User: What surface of the toxin HigB-2 from Aquisphaera does this 64-residue minibinder cover?
Target: MSHPPGFRPERLLTFIQVPPFPGQFHRLKLTDEDLRGIEITILDDPRQGVVVAGTHGLRKMRFARRGSNAGKSGAYRIFYLHLEEYGTVFLWAIILKGEAENLSAADREAIGRQVLRARQALERGVE
Starting binder: MKEIELLYYVIFLIVLENVKIFGKEDPLDAFKEAVDNLLERYPEYGNKEEAKKLMEEFYKEENQ

Predicted structure:
């Protein structure tokens, strides 16, 4: 079976930014070099992020800018969703380490519901 | 649904919920921004006018 149109099978992963990630990334004054660093980190091991309970696959991971003195802890927390069968990562959110993660139980359930809807839509579209 | 339309629908579903949770944007503006970011990086996925129209159609259907 060939790949669906619009997916590039030779590409390791497609990275899609969804709100609030682009605005947060801009406010943190991160650069294209930082984005490449984030993407390389995920490419190295897409499963390294811990799955956020109740979300059916949203992961969080630590990220440190190149040359930072943040040590092994990283300076940033990144939330992402990896859809393994479609070679796609949704970059979901980025915050400074130490800022409150304000995902209530209700927020996590709402995210999980939409992730399941998305997975189900993809399954129906694959005959 | 065609495979490219399916990708846009998945983006739509994710963005729709994220706007509700993080909640300071008009949903159509948020869809447009996500599409703009995608097509600037991966122009092979289509064009902005077609994708915007599709997001508007998805939004209308979701709110019926």
């Amino acid at each position: 079976m060939s790949h669906p149109p619009g997916f590039r099978p030779e590409r390791l992963l497609t990275f899609i930014q969804v709100p609030p990630f682009p605005g947060q990334f801009h406010r943190l004054k991160l650069t294209d070099e930082d984005l490449r660093g984030i993407e390389i980190t995920i490419l190295d091991d897409p499963r390294q992020g811990v799955v956020v309970a109740g979300t059916h696959g949203l992961r969080k991971m630590r990220f440190a800018r190149r040359g930072s003195n943040a040590g092994k802890s990283g300076a940033y927390r990144i939330f992402y969703l990896h859809l393994e069968e479609y070679g796609t990562v949704f970059l979901w959110a980025i915050i400074l380490k130490g800022e409150a993660e304000n995902l209530s139980a209700a927020d996590r359930e709402a995210i999980g519901r939409q992730v399941l809807r998305a997975r189900q839509a993809l399954e129906r579209g694959v005959e | 649904m065609k495979e490219i339309e399916l990708l846009y629908y998945v983006i739509f579903l994710i963005v729709l919920e994220n706007v509700k949770i993080f909640g300071k944007e008009d949903p159509l503006d948020a869809f447009k921004e996500a599409v703009d970011n995608l097509l600037e990086r991966y122009p092979e996925y289509g064009n902005k006018e077609e994708a915007k129209k599709l997001m508007e159609e998805f939004y209308k259907e979701e709110n019926q």

Expert: It covers a largely hydrophobic patch, from the target's I16, V18, F90 and W92 to the helix bearing Q114, A118 and L122. The binder lays its first helix along it, with the second alongside. Every structure and binding change here is computed, not measured.

User: Binder Y45, in a loop, touches target F7 and hydrogen-bonds to T14. What does Y45L do to predicted affinity?

Expert: Nothing meaningful. Leucine makes no lasting target contact, so the tyrosine's interactions seem dispensable. The starting binder remains the working design.

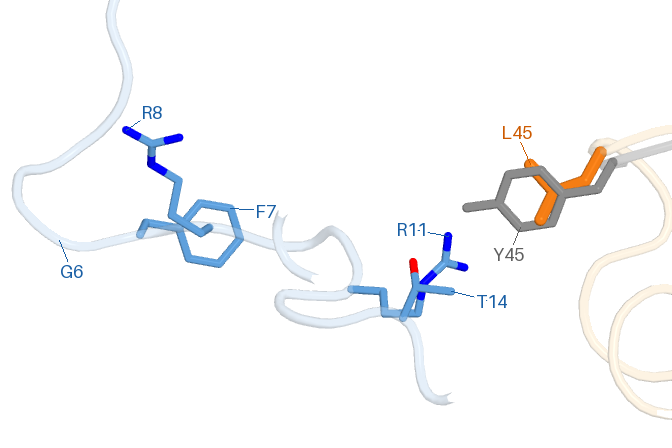
Y45L near target F7 and T14, with the old side chain gray, the new one orange and target residues blue. Only one of the repeated predictions is pictured each time, with dashes for its possible hydrogen bonds; the text follows the consensus of the predictions, so the two can differ.

User: L38, on the binder's second helix, rests against target I16. Would L38W be worth keeping?

Expert: Not especially; predicted binding barely changes. Tryptophan keeps I16 and hydrogen-bonds to target T14, but binder Y42 loses its bond to the target's F15 backbone, perhaps cancelling the gain.

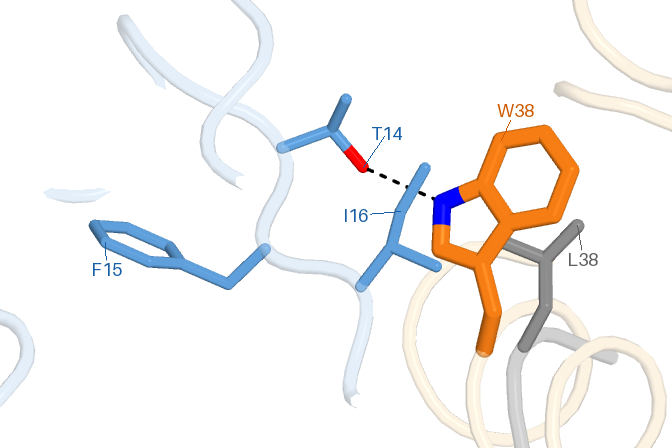
L38W beside target T14, F15 and I16.

User: The binder's loop residue K24 has no stable target contact. Is predicted binding worse or better with K24E?

Expert: Better, and the mutation joins the working design. Glutamate makes no stable contact either, but binder E33 and N37 now reach target P19 and P22. The charge reversal may act indirectly, by settling the second helix.

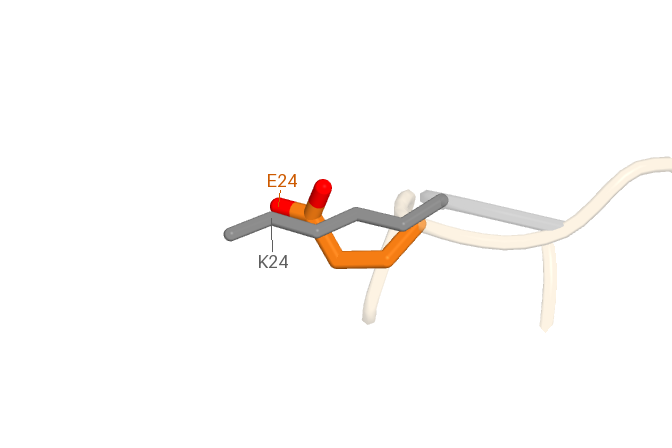
K24E, with no target residue close enough to draw.

User: Binder I14, in the first helix, sits on target V18, F90 and W92, while E25 grazes P19 and E33 lies against it. How does the I14M, E25D, E33D variant compare with the working design?

Expert: It falls short in the prediction. Methionine trades target V18 for L81, neither shorter aspartate holds P19, and binder L13 loses its backbone hydrogen bond to target Q114. Looser packing is plausible, but no single mutation can be blamed.

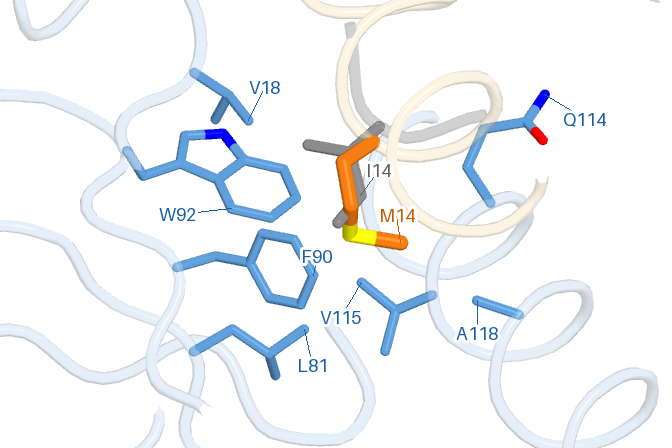
I14M among target V18, L81, F90 and W92.

User: E17, on the binder's first helix, lies against target A110, I111 and Q114. Would E17V hurt?

Expert: No, it is predicted to help, and it enters the working design. Valine touches the same residues. This spot is largely nonpolar, so a small hydrophobic side chain probably suits it better than a carboxylate, which is costly to strip of water.

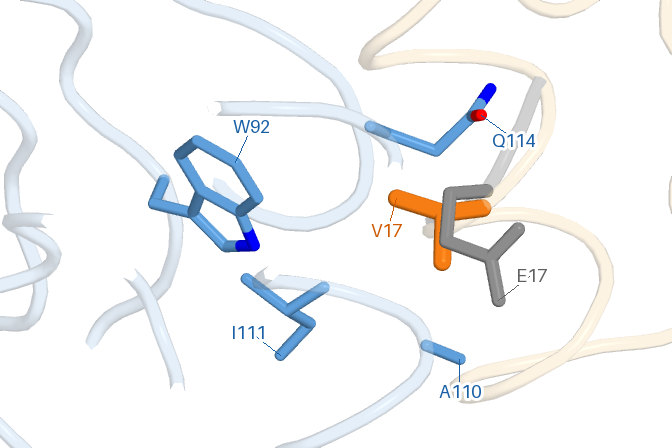
E17V facing target A110, I111 and Q114.

User: Next along, binder N18 hydrogen-bonds to target W92 and the P19 backbone, and touches P20. What does N18V do to affinity?

Expert: Predicted affinity holds steady, so asparagine stays. Valine gives up the hydrogen bonds and nestles against target V18 and W92; hydrophobic contact may make up the difference.

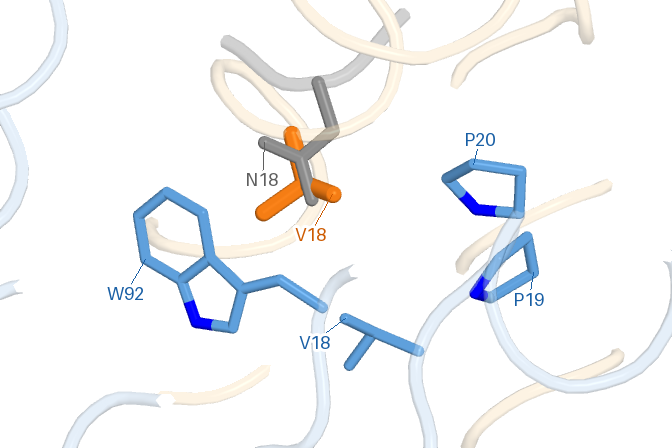
N18V near target V18, P19, P20 and W92.

User: Binder M1 brushes target G125, E33 touches P19 and P22, and L38 touches I16. Would M1R, E33Q and L38F together be worth keeping?

Expert: No, predicted binding declines. Arginine finds no steady partner, glutamine retains only P19, and phenylalanine stays on I16. These modest changes do not single out a cause.

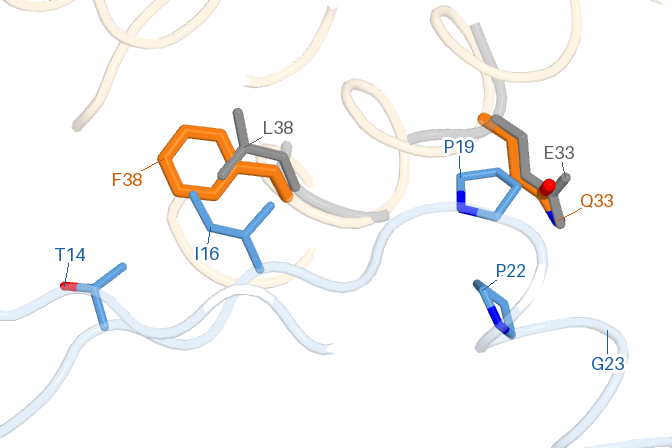
E33Q and L38F near target I16, P19 and P22.

User: V10, in the binder's first helix, fits among target F90, A118 and L122. Binder A30 touches target P19, and E44 forms a salt bridge with R11. Is predicted binding worse or better with V10M, A30L and E44H?

Expert: Worse. Methionine adds target L83 and leucine keeps P19, but histidine loses the salt bridge, and binder E33 leaves P19 and P22. Crowding or the lost charge pair could be responsible.

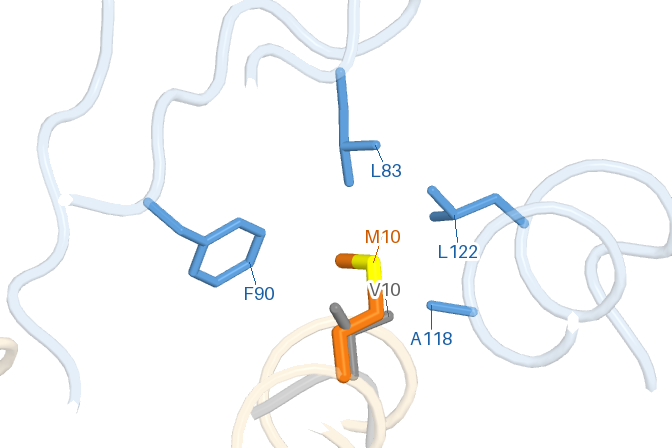
V10M among target L83, F90, A118 and L122.

User: K2, at the binder's N-terminus, holds no steady target contact. How does the K2V variant compare?

Expert: It closely matches the working design in the prediction and is not adopted. Valine reaches target Y86 and L122, but contact at this edge apparently adds little.

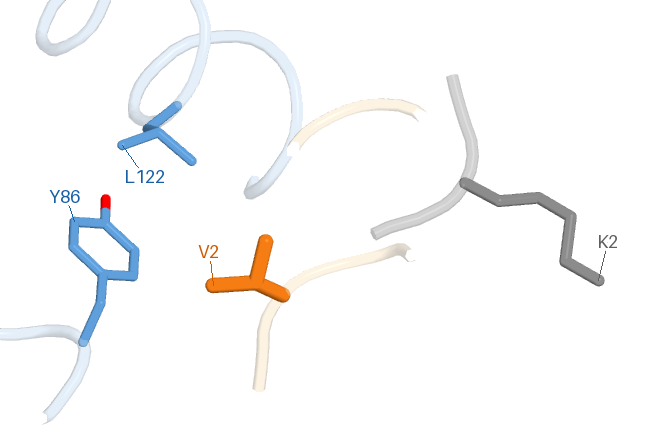
K2V near target Y86 and L122, with the old binder laid onto the new pose.

User: V15, on the binder's first helix, only skims target P19. Would V15I hurt?

Expert: No real effect is predicted, and valine stays. The larger isoleucine sits more fully on P19, while binder E33 loses that proline, so one contact may simply replace another.

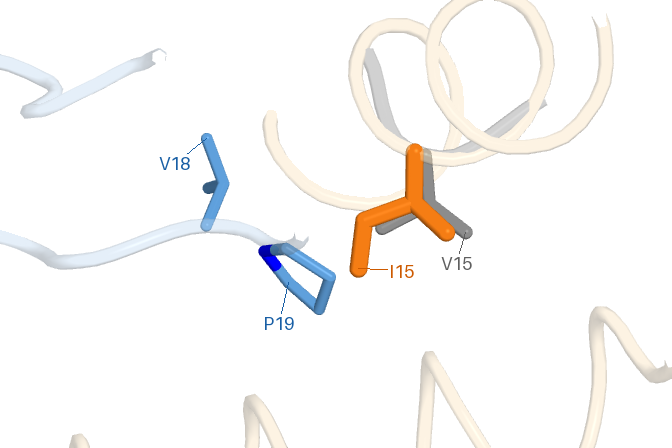
V15I beside target V18 and P19.

User: Binder I21, late in the first helix, touches target D107 and I111. Y45 now only grazes T14 and the target's N-terminal stretch, and E62, on the third helix, pairs with R117. What do I21A, Y45K and E62F do to affinity?

Expert: Together they are predicted to lower it. Alanine keeps its neighbors with less bulk, and lysine skims T14. Phenylalanine cannot form the salt bridge, and binder Y9 also loses its hydrogen bond to R117. Leaving that arginine unpaired may contribute, though the mutations are not separated.

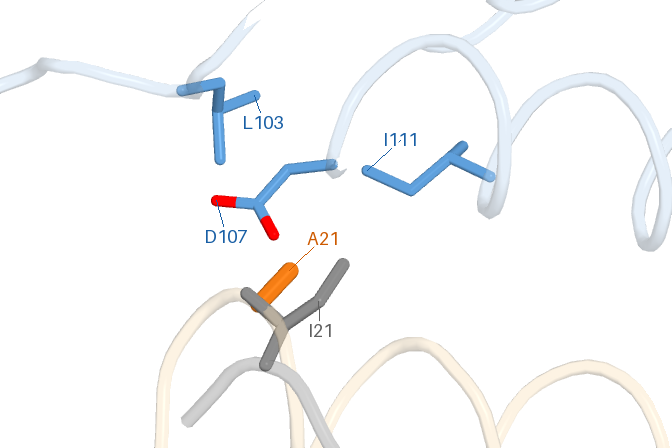
I21A near target L103, D107 and I111.

User: N37, on the binder's second helix, lightly touches target Q17 and P22. Would N37L be worth keeping?

Expert: Not especially; computed binding hardly moves. Leucine makes fuller contact with both, but this spot may be too peripheral to reward a hydrophobic side chain.

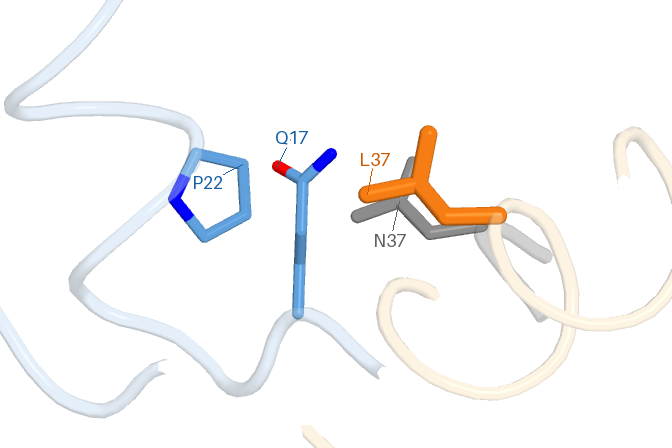
N37L beside target Q17 and P22.

User: Binder E3, in the first helix, and V35, in the second, have no steady target contacts, while A30 touches target P19. Is predicted binding worse or better with E3R, A30D and V35A?

Expert: Better, and all three enter the working design. Arginine lies against target Y86, aspartate keeps P19, and alanine makes no steady contact. Binder L6 regains target A121 and L122. Arginine often pairs well with aromatic rings, which may help, but the credit belongs to the set.

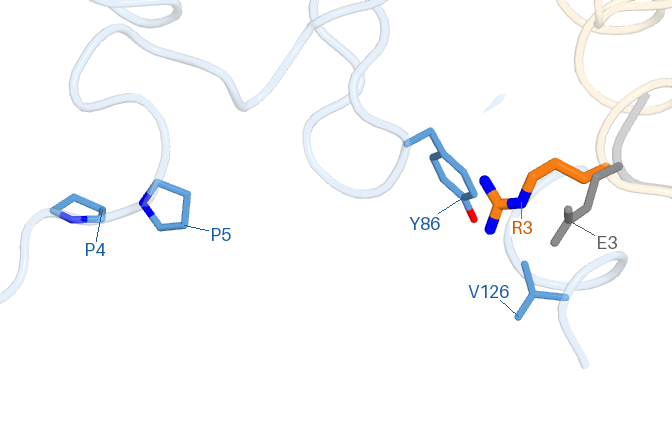
E3R near target P4, P5, Y86 and V126.

User: Binder L38 still rests on target I16. How does a variant with L38F alone compare?

Expert: It falls far short of the working design in the prediction. Phenylalanine keeps I16, but binder L7 loses target I16 and F90, and E33 loses P19. The ring may disturb how the helices sit. Size alone cannot explain it, since tryptophan is tolerated in the starting binder.

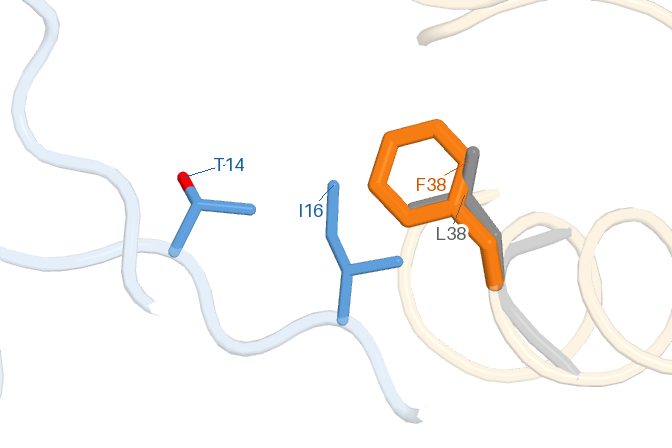
L38F beside target T14 and I16.

User: Binder K2 has no steady partner, V10 touches target F90, A118 and L122, and L38 touches I16. Would K2V, V10A and L38F together hurt?

Expert: Yes, they are predicted to hurt badly. Valine reaches target Y86 and phenylalanine adds T14, while alanine keeps only L122, probably leaving a gap. L38F causes a large drop by itself, so the cost of V10A is unknown.

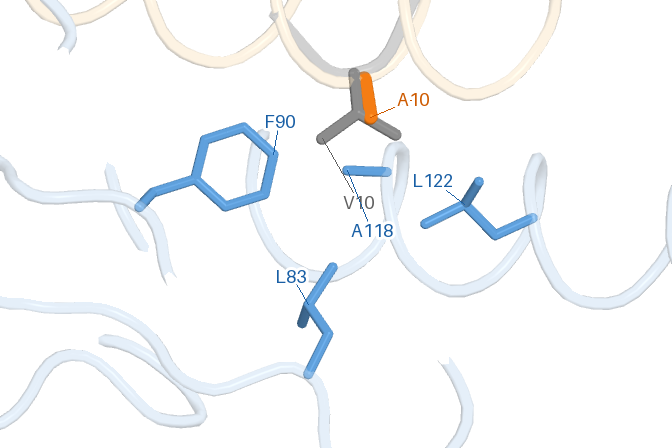
V10A among target L83, F90, A118 and L122.

User: L6, in the binder's first helix, touches target A121, L122 and G125. Binder R41 pairs with target E39, and Y45 brushes T14. What do L6F, R41K and Y45W do to affinity?

Expert: They lower it in the prediction. Phenylalanine spreads onto target L83, Y86 and V126, lysine keeps the salt bridge, and tryptophan settles on T14. However, binder L7, Y9 and V10 lose target F90, R117 and L122, respectively. The variant may gain contact at the edges at the center's expense.

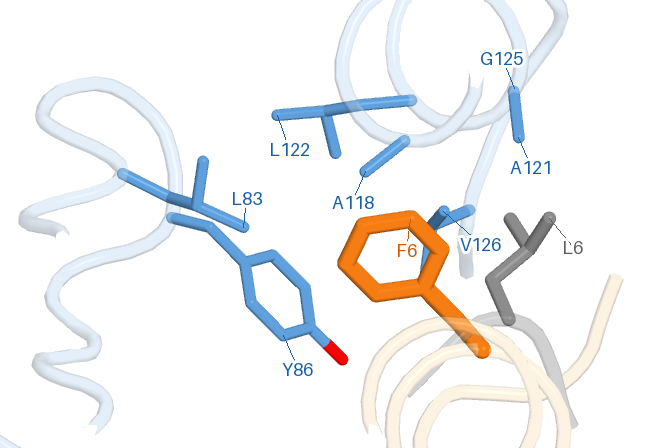
L6F near target L83, Y86, A121, L122 and V126.

User: F22, ending the binder's first helix, lies against target P20, W92 and A93. Would F22Y be worth keeping?

Expert: Not especially; predicted binding is about the same. Tyrosine keeps those contacts, suggesting that the ring does the work and the hydroxyl adds little.

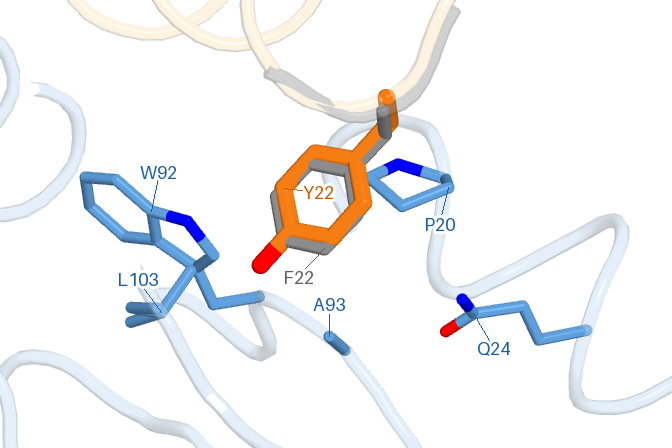
F22Y near target P20, W92 and A93.

User: Binder K2 still lacks a steady contact. With R3 now beside it, is predicted binding worse or better with K2V?

Expert: Neither, so lysine stays. Valine touches target Y86, again with no apparent benefit.

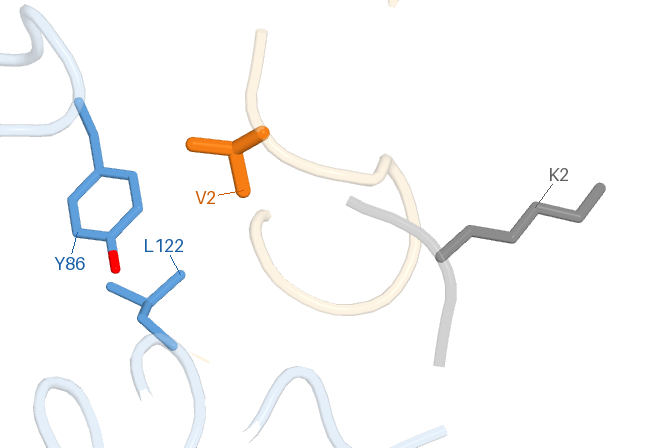
K2V near target Y86 and L122, with the old binder laid onto the new pose.

User: Which design comes out best, and what does this target want from a binder?

Expert: The best carries E3R, E17V, K24E, A30D and V35A. It is predicted to bind far better than the starting binder, with a confidently modelled interface.
Final binder: MKRIELLYYVIFLIVLVNVKIFGEEDPLDDFKEAADNLLERYPEYGNKEEAKKLMEEFYKEENQ

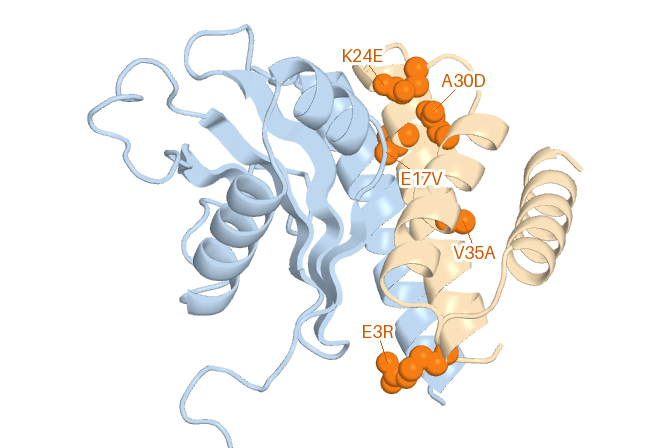
The whole final complex, with the target pale blue, the binder pale orange and the side chains that differ from the start as orange spheres.

The predictions favor a hydrophobic face on the binder's first helix. Its L6, L7, V10, L13 and I14 cover target I16, F90, W92, A118 and L122, while I21 meets I111. Binder position 17 prefers valine to glutamate, position 18 accepts asparagine or valine, and position 22 takes phenylalanine or tyrosine.

Around that face, the favored design pairs binder Y9 and E62 with target R117, and binder R41 with target E39, though none is tested alone. Glutamate at binder position 24 is favored, as are R3, D30 and A35 as a group.

The predictions argue most clearly against phenylalanine at binder position 38, where leucine serves well. They also disfavor the combinations that alter binder L6, V10, I14 or I21, without isolating those positions. Extra hydrophobic contact at binder positions 2, 15 and 37 brings no predicted gain, so touching more of this target is not enough by itself.